The target was an anti-sigma factor antagonist from Spirochaetia.

Target sequence: MEISHRKSGETNIVSLSGSLDIYTSIDLKTFFENSIHKDNKNVVVNLEKLNYIDSSGIGMLIKQLNYVQDLNGSFFIANMKPAIEKVFKVAGLTSYFKTISPSEFSSNYP

Starting minibinder sequence: MDLFIPLTRSLKRRLRAARLKTPEDRRLRRRALRLADRLLDVQEANAGDSSDATNERFARGLARMFATALRVLMAASQ

The predicted pose of the binder on its target:
């Protein structure tokens, strides 16, 4: 899994490519530990290039959501592919993760 | 803020409401509900502990429960 990082204003744009699973969840955990702190706590996770997520990946995303919320930061998800969105909807995760539409993402984080 | 307890409870409700066609899927639901109950016990016993070790334990517990729960919920959605 590839993680790319850029700042847009005071927001960290974290783009995930490939698969988020038991083998790659540590990469996400390590990235958040090293890069997301009290003084740069606002995050948008861009899933445009994420092709696969499983139960381990979901657990890791929830861990990072909780971490960012404990920092009083914001955590949004953007650009889920339809297959990923179905997993989120079926699991009831849409009430826990705030999402940004593709047009809102393009407008707010160019 | 602790999101783990409400999420686990929401998954239990969804599992209970699922319409399942096969005995195999109904058995998976029972397993998922048992995992959810054990996870809630751990979560409630450690409520307010924001340490990385506790959050990692909760995330791993959710992963095990989700592995079974998603199979059930995806089957019910067909």
């Amino acid at each position: 899994m590839e993680i790319s990082h850029r700042k847009s204003g005071e927001t960290n744009i974290v783009s995930l490519s490939g698969s988020l699973d038991i083998y790659t969840s540590i990469d996400l955990k390590t990235f958040f530990e090293n890069s997301i702190h009290k003084d740069n706590k606002n995050v948008v996770v861009n899933l445009e290039k994420l092709n696969y997520i499983d139960s381990s990946g979901i657990g890791m995303l929830i861990k990072q959501l909780n971490y960012v919320q404990d920092l009083n930061g914001s955590f949004f998800i953007a650009n889920m592919k339809p297959a990923i969105e179905k997993v989120f909807k079926v699991a009831g995760l849409t009430s826990y993760f705030k999402t940004i539409s593709p047009s809102e993402f393009s407008s707010n984080y160019p | 803020m602790d999101l783990f307890i409400p999420l686990t409870r929401s998954l239990k409700r969804r599992l209970r409401a699922a319409r399942l066609k096969t005995p195999e899927d109904r058995r998976l639901r029972r397993r998922a509900l048992r995992l959810a109950d054990r996870l809630l016990d751990v979560q409630e016993a450690n409520a307010g502990d924001s340490s990385d070790a506790t959050n990692e334990r909760f995330a791993r517990g959710l992963a095990r429960m989700f592995a079974t729960a998603l199979r059930v919920l995806m089957a019910a959605s067909q």

Every structure and binding outcome described here was computed, and none was measured in an experiment.

The first variant combined F66S and M74E in the binder's third helix. F66 had rested against target S55, I58, I62 and A91, and M74 against target K86 and V90. The pair was predicted to leave the binder less able to bind, and the starting design remained the running best. No reliable bound arrangement emerged. Trading two hydrophobic side chains for polar ones probably cost buried surface, though neither substitution could be blamed alone.

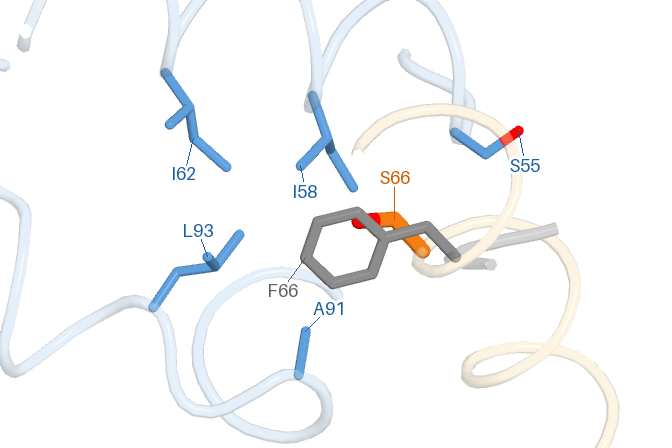
F66S laid onto the earlier design's pose, with the old side chain in gray, the new one in orange, and target S55, I58, I62, A91 and L93 in blue. Throughout, dashed lines are the polar contacts of just the one model drawn; a bond that most other predictions lack is treated as absent in the text.

The next variant paired R14V in the first helix with F66M. R14 had touched G92 in a target loop, while the F66 ring had spanned the patch around target I58 and A91. Predicted binding after these substitutions deteriorated, and the binder could not be placed with confidence. Valine may have lacked arginine's reach, or flexible methionine may have been a poor stand-in for a flat ring.

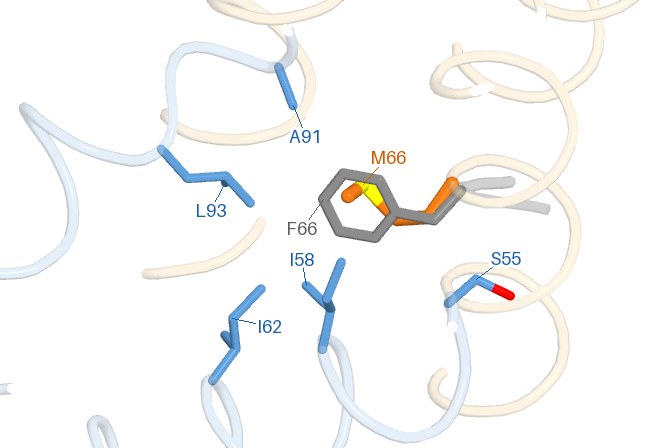
F66M beside target S55, I58, I62, A91 and L93.

F4Q and L73K altered opposite ends of the binder's sequence. F4, in the first helix, had lain against target I62 and N66, and L73, in the third, against target V90. When it came to this pair, modelled binding got worse. The new contacts were uncertain, but both substitutions put polar groups where nonpolar side chains had met, a plausible cost at either site.

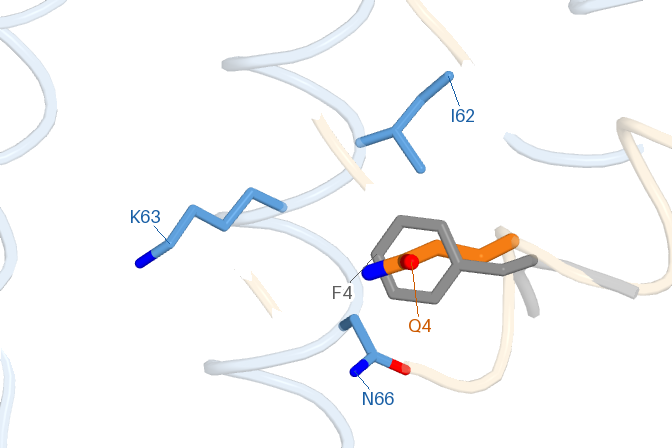
F4Q laid onto the earlier design's pose, near target I62, K63 and N66.

F4L and L7A both fell in the first helix. F4 had shared target I62 with L7, which also touched target L93 and Y96 and made a backbone hydrogen bond to the latter. In terms of predicted binding, the variant was a step backward from the running best. It gave no dependable complex to inspect. Both replacements were hydrophobic but smaller, suggesting that side-chain volume mattered at one or both positions.

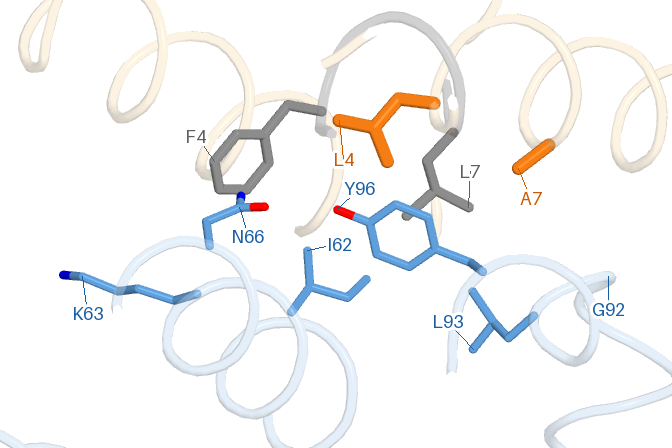
L7A and F4L with target I62, K63, N66, G92, L93 and Y96.

R14Y was tried alone, replacing the arginine that had leaned on target G92. This variant was expected to leave the binder less able to engage the target. Where tyrosine would settle was unresolved. Arginine's long, flexible, positively charged side chain may have suited the edge of the target loop better than a stiff ring, and the earlier valine had lacked those features too.

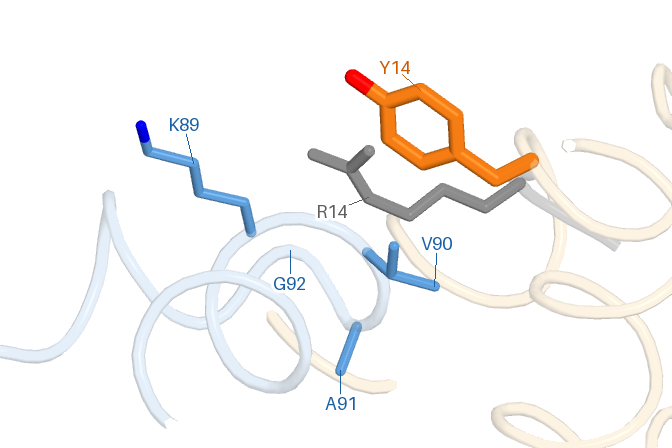
R14Y superimposed on the earlier design's pose, beside target K89, V90, A91 and G92.

L7F put an aromatic ring in place of the leucine lodged among target I62, L93 and Y96. Computed binding after this single substitution weakened, with no trustworthy placement of the binder. Since phenylalanine is also hydrophobic, the likely difficulty was shape: the space seemed to suit a medium-sized aliphatic group better than a broad ring.

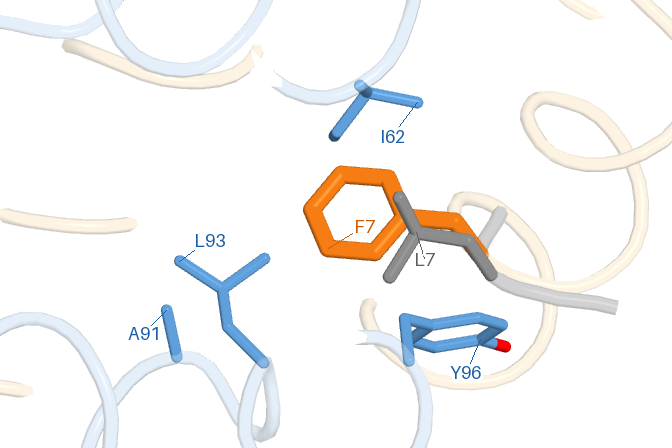
L7F among target I62, A91, L93 and Y96.

L7D replaced the same leucine, with its contacts to target I62, L93 and Y96, by a short acidic residue. With this substitution, predicted binding got worse. The modelling did not settle on a bound geometry, but burying a carboxylate among these largely nonpolar side chains would probably have stripped away its water with little compensation.

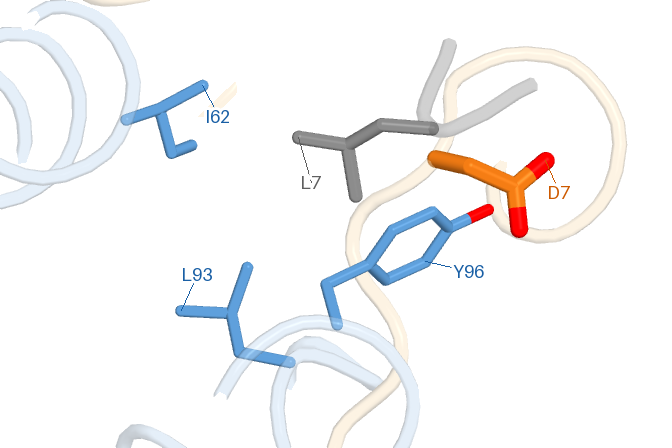
L7D laid onto the earlier design's pose, with target I62, L93 and Y96.

L62F changed a third-helix leucine whose only packing partner had been target I62. In terms of predicted binding, it was a large improvement over the running best, and it was carried forward. The phenylalanine kept target I62 and also reached target G59. Glycine has no side chain and can leave a hollow on a helix surface, which the ring plausibly filled. Nearby, binder F4 shifted from target N66 to G59 and K63, and binder L3 gained a backbone hydrogen bond to target N66. Binder D52 lost its salt bridge to target K63 but also drew away from the like charge of target E33.

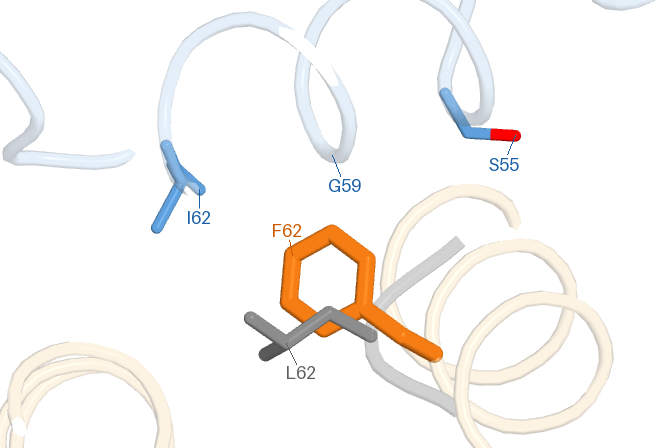
L62F beside target S55, G59 and I62.

On the L62F background, F4L was combined with N55D in the third helix. F4 had covered target G59, I62 and K63, whereas N55 had only grazed K63. The variant was predicted to leave the binder far less able to bind. L4 retained only target I62, and D55 found no lasting partner. Binder L3 lost its hydrogen bond to target N66, and binder F62 came off target I62. The F4 ring may have supported neighbouring contacts, although the added negative charge could also have contributed.

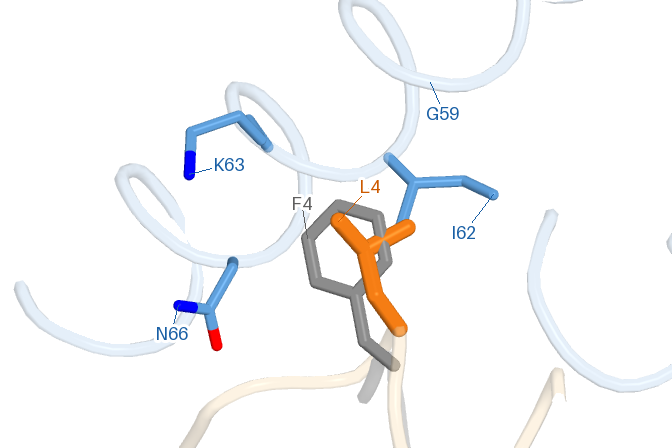
F4L with target G59, I62, K63 and N66.

D2N removed a charge from the binder's N-terminal loop, where aspartate had just brushed target N66. Modelled binding remained comparable, and the substitution was not kept. Asparagine made the same glancing contact, so charge probably mattered little at this peripheral site. Elsewhere, binder D52 gained salt bridges to target K29 and K63 while approaching E33, and some contacts were lost, including the hydrogen bond from binder L7 to target Y96.

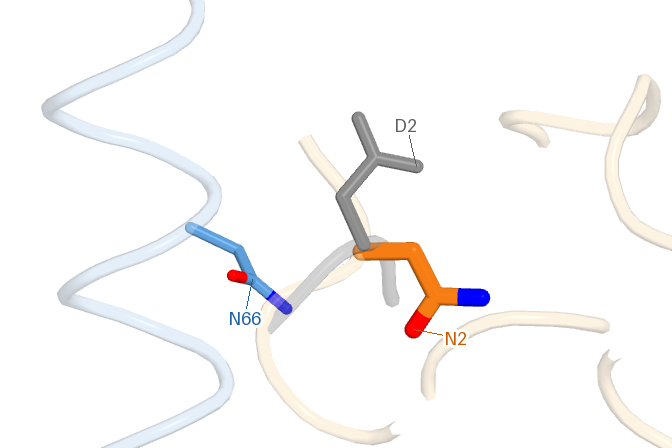
D2N next to target N66.

R14H came together with A67G in the third helix. In the running best, R14 had lain against target A91 and G92, and A67 had scarcely reached target S55. When it came to this variant, computed binding got much worse, and no credible complex was obtained. Histidine may have been too short to replace arginine, and glycine may have loosened the helix, but the two effects could not be separated.

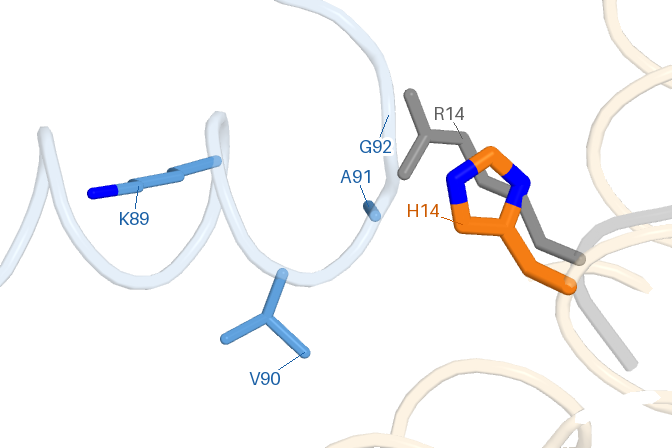
R14H near target K89, V90, A91 and G92.

F4S was paired with A63I. F4 had contacted target G59, I62 and K63, while A63, in the third helix, had sat against target S55 and S56 with a backbone hydrogen bond to S55. For predicted binding, this was a large step backward. S4 only skimmed target I62, and I63 still met both target serines but without the hydrogen bond. Binder L3, L7 and R14 also lost packing. Removing the ring probably left a gap, and the bulkier isoleucine may have held the helix away from the target.

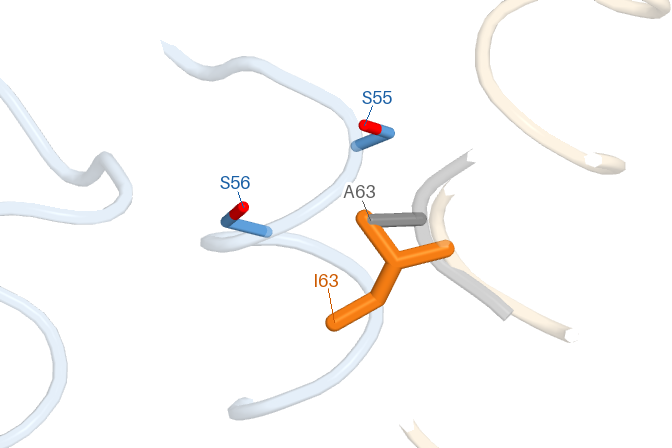
A63I beside target S55 and S56.

F66V and L70V placed valines on successive turns of the third helix. F66 had engaged target S55, I58, A91 and L93, and L70 had rested on target V87. The variant was expected to leave the binder much less able to bind. V66 kept only target S55, V70 made marginal contact with target V87 and A91, and binder R14 lost target A91. The valines were probably too short to cover this hydrophobic patch, and valine's modest helix propensity may have added to the cost.

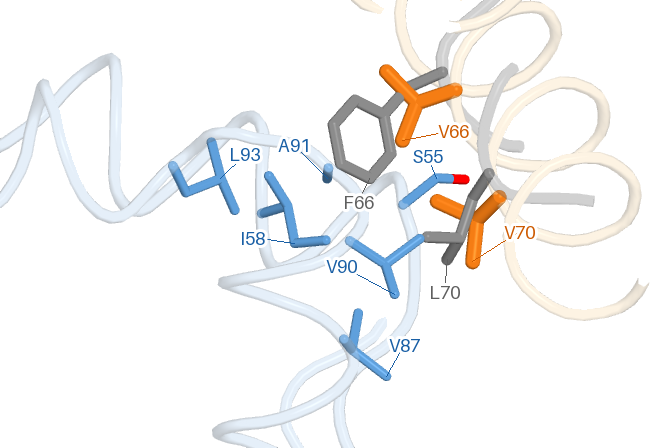
F66V and L70V with target S55, I58, V87, V90, A91 and L93.

L7I was combined with N55M. L7 had nestled among target I62, L93 and Y96, with a backbone hydrogen bond to Y96, and N55 had lightly touched target K63. Predicted binding after these substitutions improved, and both joined L62F in the running best. I7 kept the same packing partners without the hydrogen bond, while M55 made no persistent target contact, so the contacts did not explain the gain. Isoleucine may have fitted better at the same volume, or methionine may have favored the helix more than asparagine did.

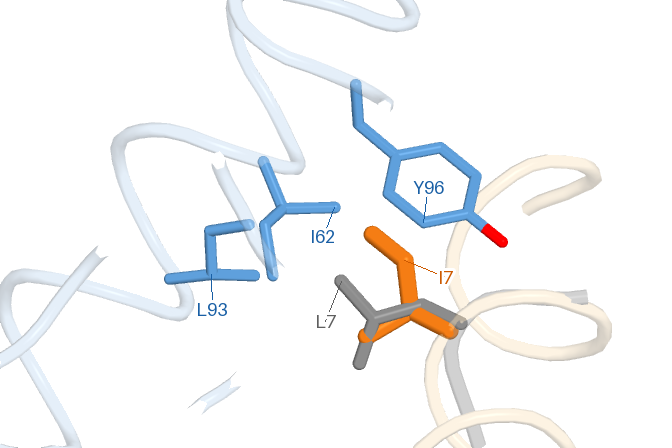
L7I among target I62, L93 and Y96.

A63L and A67E were then made in that design. A63 had packed against target S55 and formed a backbone hydrogen bond to it, while A67 had been at the fringe of the same serine. With this pair, modelled binding got worse. L63 lost the hydrogen bond and only brushed target S55, S56 and G59, and E67 remained marginal. Binder M74 gained target V87, but binder F4 and F62 both left target G59, and binder R14 left target A91. As with A63I, a larger residue may have hindered close approach, though neither substitution was tested alone.

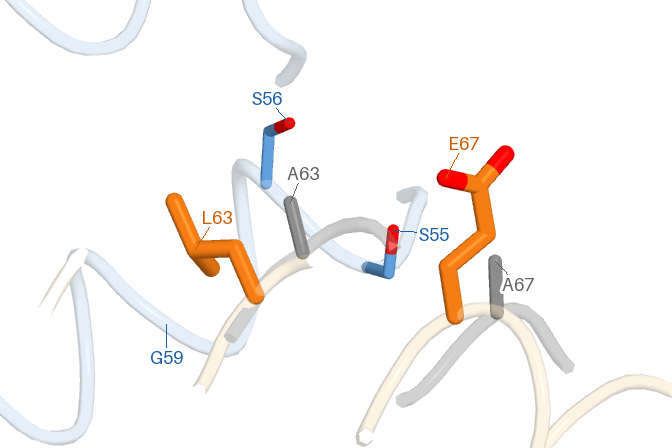
A63L and A67E near target S55, S56 and G59.

A67P changed only the alanine that had grazed target S55. In terms of predicted binding, it was an improvement over the running best and was kept. P67 now packed against target S55. Binder D52 formed salt bridges to target K29 and K63 while nearing E33, and binder F66 lost target L93. Proline usually disturbs a helix, but here its compact ring, or a small bend it introduced, may have improved the fit in a way that glycine and glutamate could not.

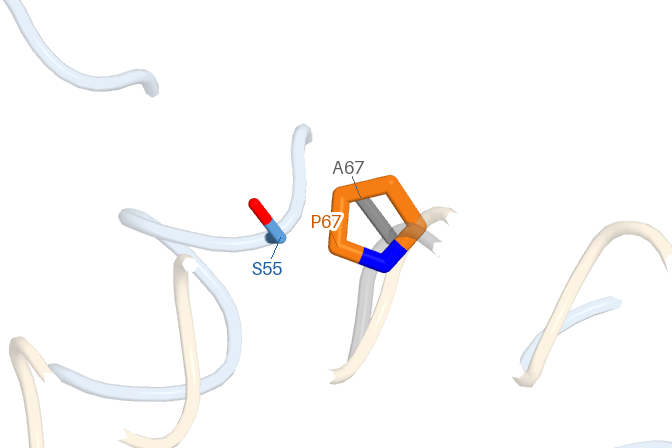
A67P beside target S55.

The best design overall carried L7I, N55M, L62F and A67P. It was predicted to bind far better than the starting design, and its interface was modelled with confidence.

Final sequence: MDLFIPITRSLKRRLRAARLKTPEDRRLRRRALRLADRLLDVQEANAGDSSDATMERFARGFARMFPTALRVLMAASQ

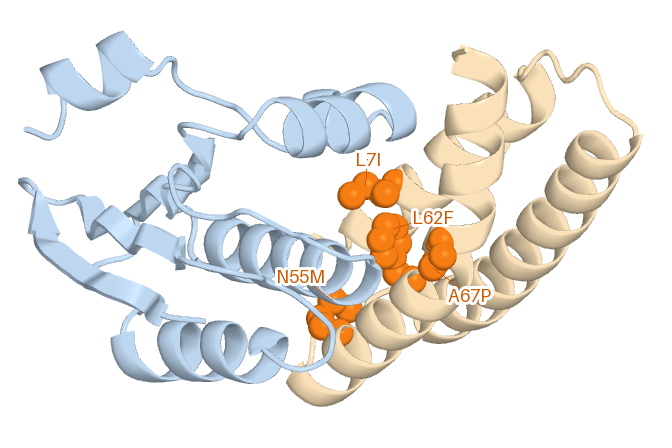
The whole final complex, with the target in pale blue, the binder in pale orange, and side chains that differ from the start as orange spheres.

The predictions favored a binder that covered the target's nonpolar surface with closely fitted side chains from two helices. Phenylalanine suited binder positions 4 and 62, over target G59 and I62, and position 66, over target I58, V87 and A91. The evidence was cleanest at position 62, which was changed alone. Binder position 7 called for a medium-sized branched aliphatic residue against target I62 and Y96, and position 14 did best with arginine beside target A91 and G92. Near target S55, compact residues were preferred: alanine at binder position 63, with its backbone hydrogen bond, and proline at 67. Binder L70 and M74 extended the packing toward target V87 and V90. In the final model, binder M55 met target K63, and binder D52 and E56 formed salt bridges with target K29, although these acidic residues were never varied.

The predictions argued against aspartate or phenylalanine at binder position 7 and tyrosine at 14. Less directly, because the substitutions came in pairs, they also disfavored added bulk at binder position 63, glycine or glutamate at 67, and smaller or more polar replacements for the hydrophobic residues at 4, 66, 70, 73 and 74.